Engineer: The target is a DUF2867 domain-containing protein from Actinomycetota: MEQLSYIDEHVIRIDAPPSRVWDGLRHYVDGFLRSAEHNALGFLLGARPRAGFAIGGVDPEMQLTLTGQHRFSRYELVFELAEARDGGTQLRAQTYADFPGLRGRIYRALVIGTRGHVVATNHILHSVKRQIVGKH
The starting nanobody, with both chains numbered sequentially, is: EVQLVESGGGLVQAGGSLRLSCAASGFDIDFSSSYWYRQAPGKEREWVAAIFRSSSPRYADSVKGRFTISRDNSKNTVYLQMNSLKPEDTAVYYCNVKDYPDEDKGETYWGQGTQVTVSS

This is the structural model for those sequences.
């Protein structure tokens, strides 16, 4: 398998211990993967798995890796938990991807160049935080 | 004052080794993500390696097995150990650090770069 290149990262602090952040992250991701199985955009892009992601690696309370691909890109979304500066948990989302061929390079310009992935990634992070802090 | 001071570049024969250093001041590197990039003449800047707080370091495929990124939090410094150097590794190497002094406001810092030249 070809190596995926680092794209960027985004970070949020959650005022909760790593175990609770981990549980919230897992709950959010499991729900997202169930609801995304019928995503029309994923179908149009030819996503495998159909939900857009599958869990590719689990290191409890430390790291969760999601992997996926579609006709224009192969990608990996890595969530890392670490102690935050002032207590609580730093939740970091790291994006790795490649964009093979000319079609992939055009797609990269349209998605990465317009920062669409930034909006999506930050939405995930804030949704996890809201789920943990706002409900508990 | 935030600064990233890079050192360790130079001229080396193919097969040789170099150790790059990126000394940070004005912030605590322990809470940040640190990266090495490189830019060869006529090419776009490309990612080389990343080191994070809790997950394993990651490497571009072209350097995996030959380069090792590390950090020493007591010296507030990030390193890139480059072994088995090839002429294709010739580039200006840049240290890049992403720090989060406020959770909603990340700061990105770049060093000025250090030249690595690998001769055959």

Analyst: Every structure and binding outcome here is computed, not measured.

Engineer: What does Phe52→Pro + Arg53→Ala do in the nanobody's CDR2?

Analyst: The modelled interaction gets much weaker, with no reliable pose. Phe52 loses its place against target Gln94, and Arg53 its contact with target Ala82 and hydrogen bond to the Glu83 backbone. Proline may also distort the loop, but the two effects can't be separated.

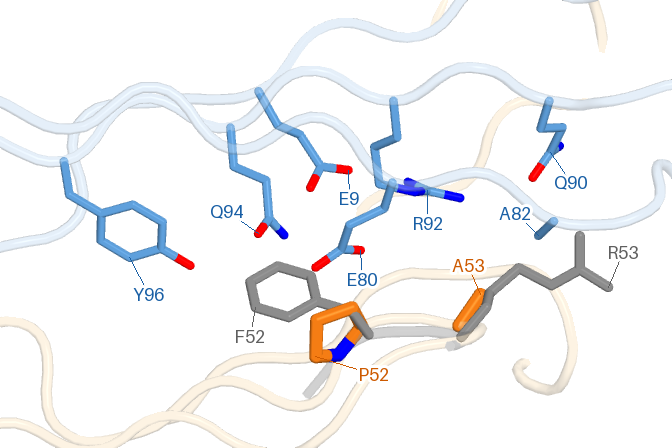
Phe52→Pro + Arg53→Ala near target Glu80, Ala82 and Gln94, with old side chains gray, new ones orange and target residues blue. Only one of the repeated predictions is pictured each time, with dashes for its possible hydrogen bonds; the text follows the consensus of the predictions, so the two can differ.

Engineer: And Tyr59→Arg, also in CDR2?

Analyst: Predicted binding is essentially unchanged. Tyr59 only grazes target Gln3 and arginine finds no lasting partner, so little seems at stake. The starting design remains the incumbent.

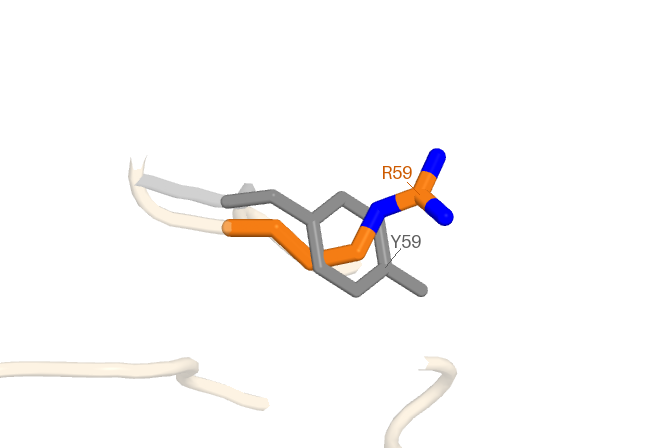
Tyr59→Arg, with no target residue near enough to draw.

Engineer: How about Arg53→Lys + Ser55→Arg + Lys98→Pro?

Analyst: It is a poorer predicted binder, and its placement is uncertain. Besides altering Arg53, this step replaces Ser55, which hydrogen-bonds to target Glu80, and CDR3's Lys98, which bonds to the target's Glu9 backbone. Any of the three could be responsible.

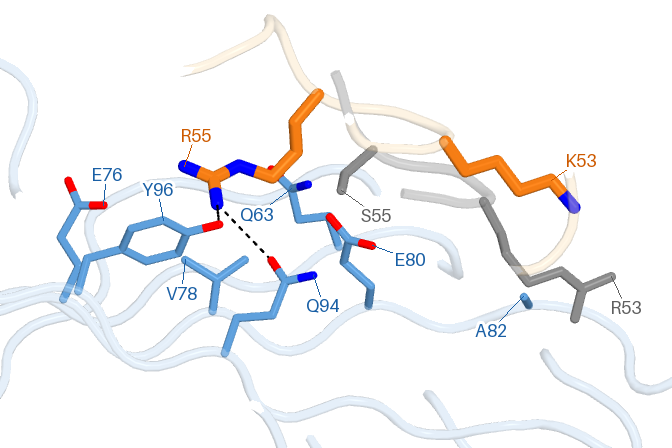
Arg53→Lys and Ser55→Arg near target Gln63, Glu80 and Ala82.

Engineer: What about Phe31→Glu in CDR1 + Asp99→Pro in CDR3?

Analyst: The modelled interaction weakens sharply, and no dependable pose emerges. Phe31 lies against target Ala84 and Arg85, while Asp99 forms a salt bridge with that arginine. Removing both the ring and the bridge plausibly loosens this patch.

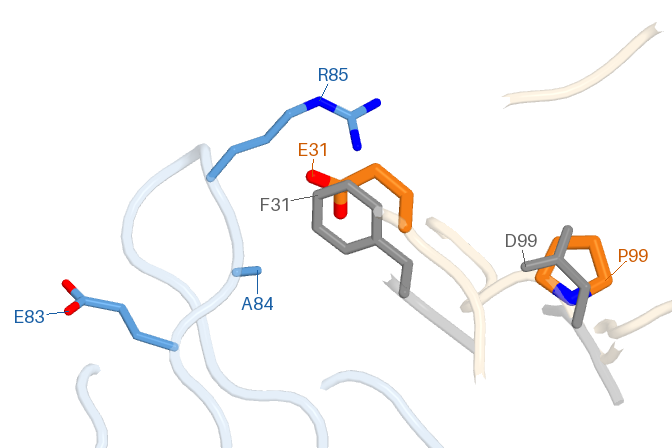
Phe31→Glu + Asp99→Pro beside target Glu83, Ala84 and Arg85.

Engineer: What happens with Arg58→Tyr in CDR2?

Analyst: This makes a far poorer predicted binder, with no trustworthy pose. Arg58 pairs with target Glu76 and rests on target Tyr96. Tyrosine could offer packing but no positive charge, which suggests the salt bridge matters.

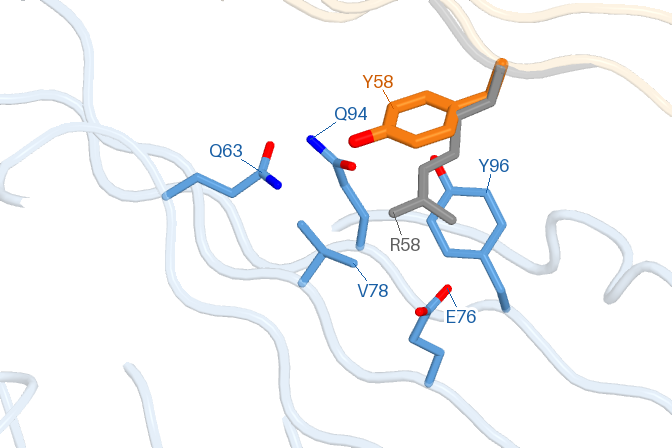
Arg58→Tyr, laid onto the earlier pose, near target Glu76 and Tyr96.

Engineer: And Phe52→Leu + Glu103→Asp?

Analyst: The modelled interaction gets stronger, and this becomes the incumbent. Where Phe52 touches target Gln94, Leu52 also meets Glu80 and Arg92, perhaps because a branched side chain fits these strands better. The binder's Tyr35 gains a hydrogen bond to target Gln94. In CDR3, Asp103 keeps the contact with target Arg13 but nears the like-charged Asp86. Neither change is tested alone, so the credit is shared.

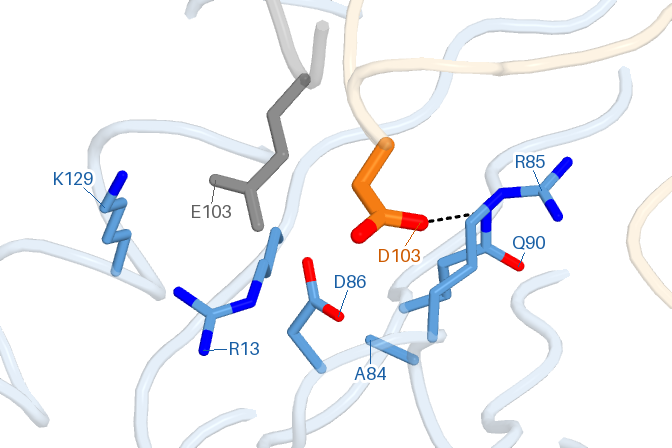
Glu103→Asp near target Arg13, Arg85 and Asp86.

Engineer: What does Arg53→Ala do by itself?

Analyst: The result is a much poorer predicted binder. In the incumbent, Arg53 lies on target Ala82 and hydrogen-bonds to Gln90, the Glu83 backbone and, through its own backbone, Glu80. Alanine hardly reaches the surface, and the binder's Ser54 and Ser55 lose hydrogen bonds too. The long side chain appears to hold the whole loop in place.

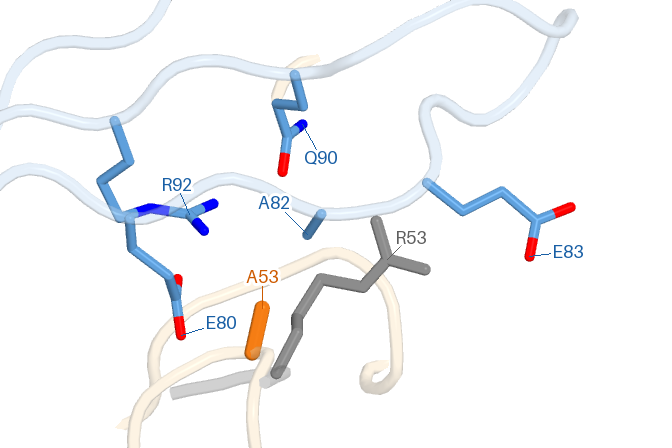
Arg53→Ala near target Glu80, Ala82, Glu83 and Gln90.

Engineer: How does Tyr35→Lys + Ser55→Thr fare?

Analyst: The modelled interaction holds about level, so the incumbent stays. In CDR1, Lys35 still leans on target Tyr6 and trades tyrosine's hydrogen bonds for a salt bridge with target Glu9. Thr55 keeps the bond to target Gln63 but drops those to Glu80. Gains and losses may cancel.

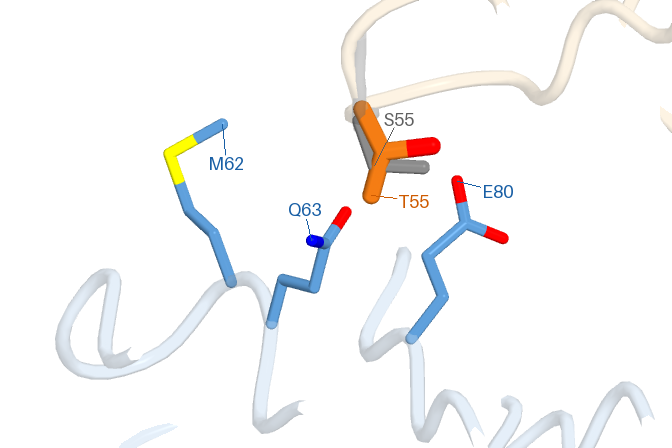
Ser55→Thr beside target Met62, Gln63 and Glu80.

Engineer: And Arg58→Phe?

Analyst: That is a poorer predicted binder. The salt bridge to target Glu76 goes and the nanobody docks differently, with Phe58 against target Asp15, Ala16, Pro17 and Gly88. As with tyrosine, a ring seems unable to replace the charge.

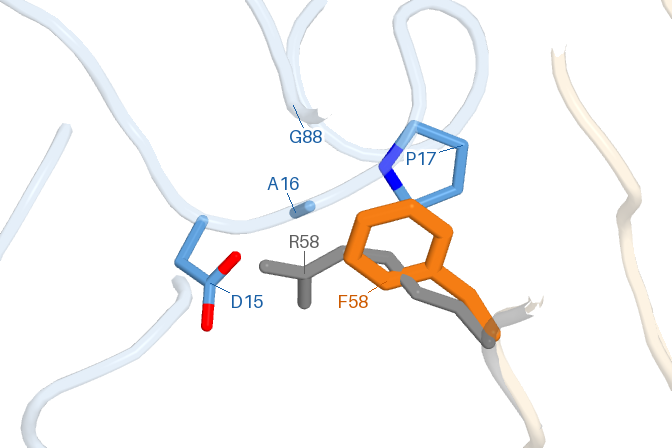
Arg58→Phe, with the old binder laid onto the new pose, near target Asp15, Ala16, Pro17 and Gly88.

Engineer: What about Ser33→Tyr in CDR1?

Analyst: The modelled interaction becomes far weaker. Ser33 hydrogen-bonds to target Glu9, whereas tyrosine reaches Gln90 and Arg92. Meanwhile the binder's Tyr35 and Leu52 lose their contacts with target Gln94, so the bulky ring probably disturbs the surrounding fit.

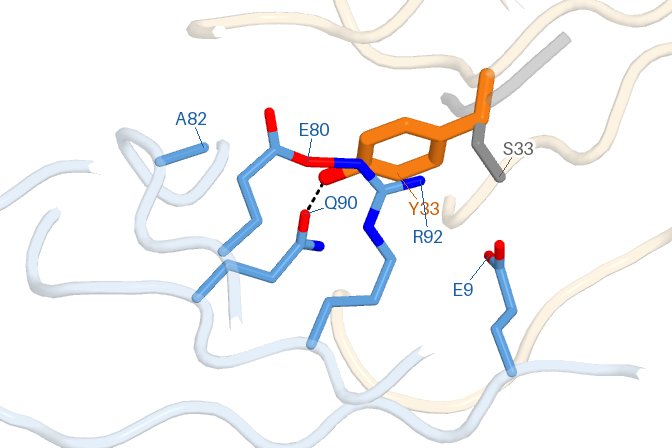
Ser33→Tyr near target Glu9, Gln90 and Arg92.

Engineer: And Tyr100→Leu in CDR3?

Analyst: Predicted binding falls steeply, leaving the pose unresolved. Tyr100 lies on target Glu9 and Val11, hydrogen-bonding to Glu9 and, by its backbone, to Arg85. Leucine is hydrophobic but lacks the flat ring and hydroxyl, either of which may be needed.

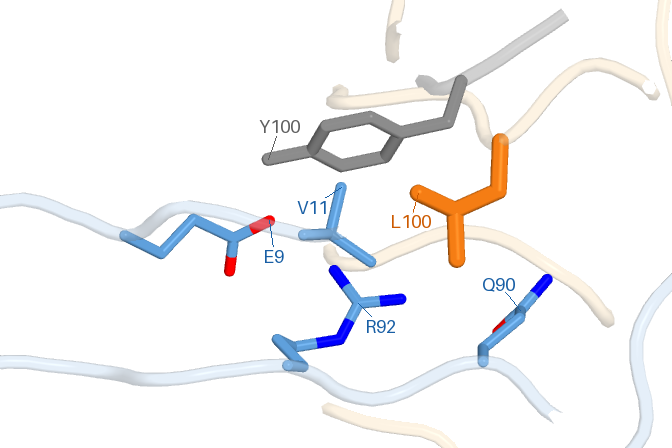
Tyr100→Leu near target Glu9, Val11, Gln90 and Arg92.

Engineer: What comes of Tyr35→Asp + Ser54→His + Pro101→Asp?

Analyst: A far poorer predicted binder, with no convincing placement. Tyr35 bonds to target Tyr6, Glu9 and Gln94, and an aspartate there could repel Glu9. Histidine may crowd the spot where Ser54 bonds to target Glu80 and the Leu81 backbone. Pro101 only brushes target Arg85. No single change can be blamed.

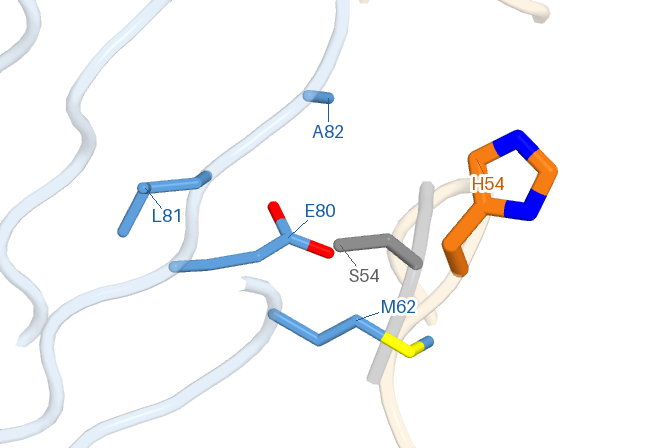
Ser54→His, laid onto the earlier pose, near target Met62, Glu80 and Leu81.

Engineer: What does Pro101→Val do in CDR3?

Analyst: It strengthens the modelled interaction and gives a new incumbent. Valine has no stable target contact, so its own contacts don't explain this. The pose shifts: the binder's Ser32 now bonds to target Arg92, Ser33 swaps target Glu9 for Gln94, and Phe31 leaves target Arg85. Releasing proline's backbone constraint may let the loop settle differently.

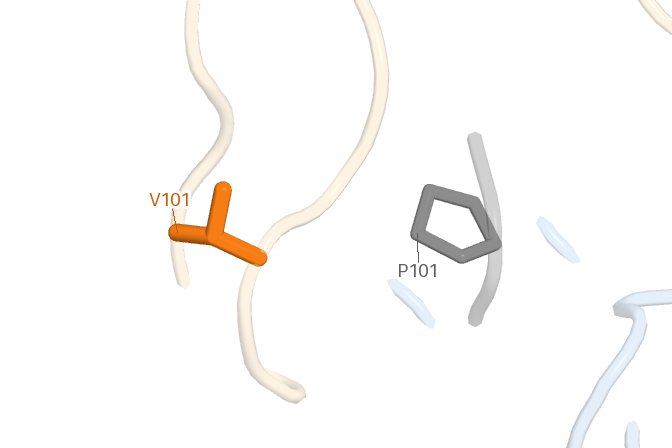
Pro101→Val, with the old binder laid onto the new pose and no target residue near enough to draw.

Engineer: How about Phe31→Gly + Asp102→Glu?

Analyst: The modelled interaction is much weaker, and the pose is in doubt. Phe31 now covers target Ala82, which glycine cannot do, while CDR3's Asp102 merely skims target Arg13. The missing ring is the likelier cause, though it isn't isolated.

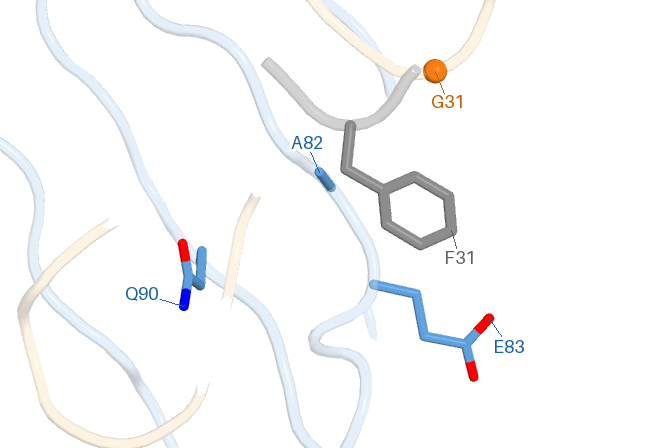
Phe31→Gly near target Ala82, Glu83 and Gln90.

Engineer: And Ser32→Arg + Asp102→Ala?

Analyst: This pair gives a far poorer predicted binder that lacks a credible pose. Ser32 hydrogen-bonds to target Arg92, so arginine would plausibly bring crowding and repulsion there. Removing Asp102's charge near target Arg13 could also contribute.

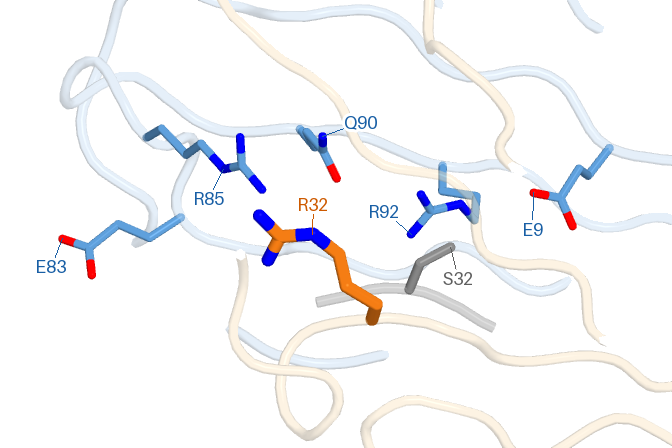
Ser32→Arg near target Glu9, Arg85 and Arg92.

Engineer: What about Tyr59→Trp + Asp102→Glu + Gly106→Leu?

Analyst: It is a better predicted binder and takes over as incumbent. Gly106 in CDR3 scarcely meets target Val11, but leucine spreads across Glu9, His10 and Val11 on that strand. Trp59 rests against target Gln3, replacing a backbone hydrogen bond, and Glu102 has no steady partner. The added packing is a reasonable explanation, though the three changes can't be credited separately.

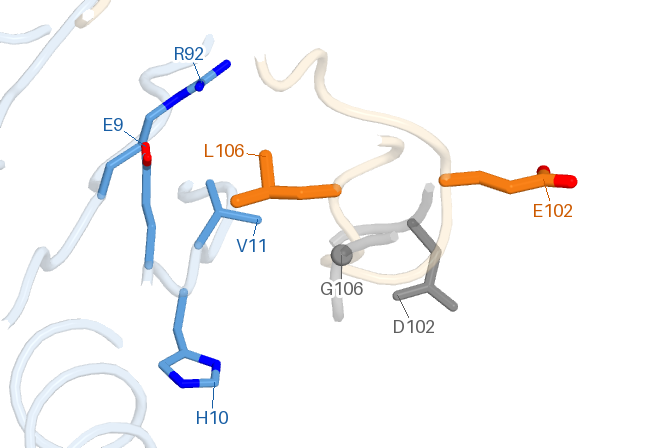
Gly106→Leu and Asp102→Glu, with target Glu9, His10, Val11 and Arg92.

Engineer: Which design is best overall?

Analyst: That one, a far better predicted binder than the start, with a confidently modelled interface. It carries Phe52→Leu + Tyr59→Trp + Pro101→Val + Asp102→Glu + Glu103→Asp + Gly106→Leu: EVQLVESGGGLVQAGGSLRLSCAASGFDIDFSSSYWYRQAPGKEREWVAAILRSSSPRWADSVKGRFTISRDNSKNTVYLQMNSLKPEDTAVYYCNVKDYVEDDKLETYWGQGTQVTVSS

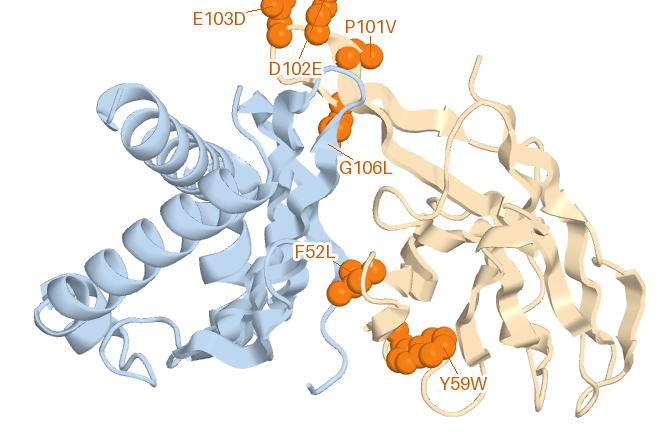
The final complex, target pale blue and binder pale orange, with side chains that differ from the start as orange spheres.

Engineer: So what does this target want from a binder?

Analyst: The predictions favor long, charged or aromatic anchors on its strands. Single changes give the clearest support to Arg53 over target Glu80 and Ala82, Arg58 paired with target Glu76, and Tyr100 on target Val11. They also favor a small polar residue at binder position 33, and valine over proline at 101.

Grouped changes point more tentatively to small polar residues at binder positions 32 and 54, a ring at 31, leucines at 52 and 106, and tryptophan at 59. Position 35, facing target Glu9, seems to accept tyrosine or lysine.

The predictions argue against truncating Arg53, swapping Arg58 for a ring, replacing Tyr100 with leucine or adding bulk at 33. Less certainly, they warn against new loop prolines and like charges facing target Glu9 or Arg92.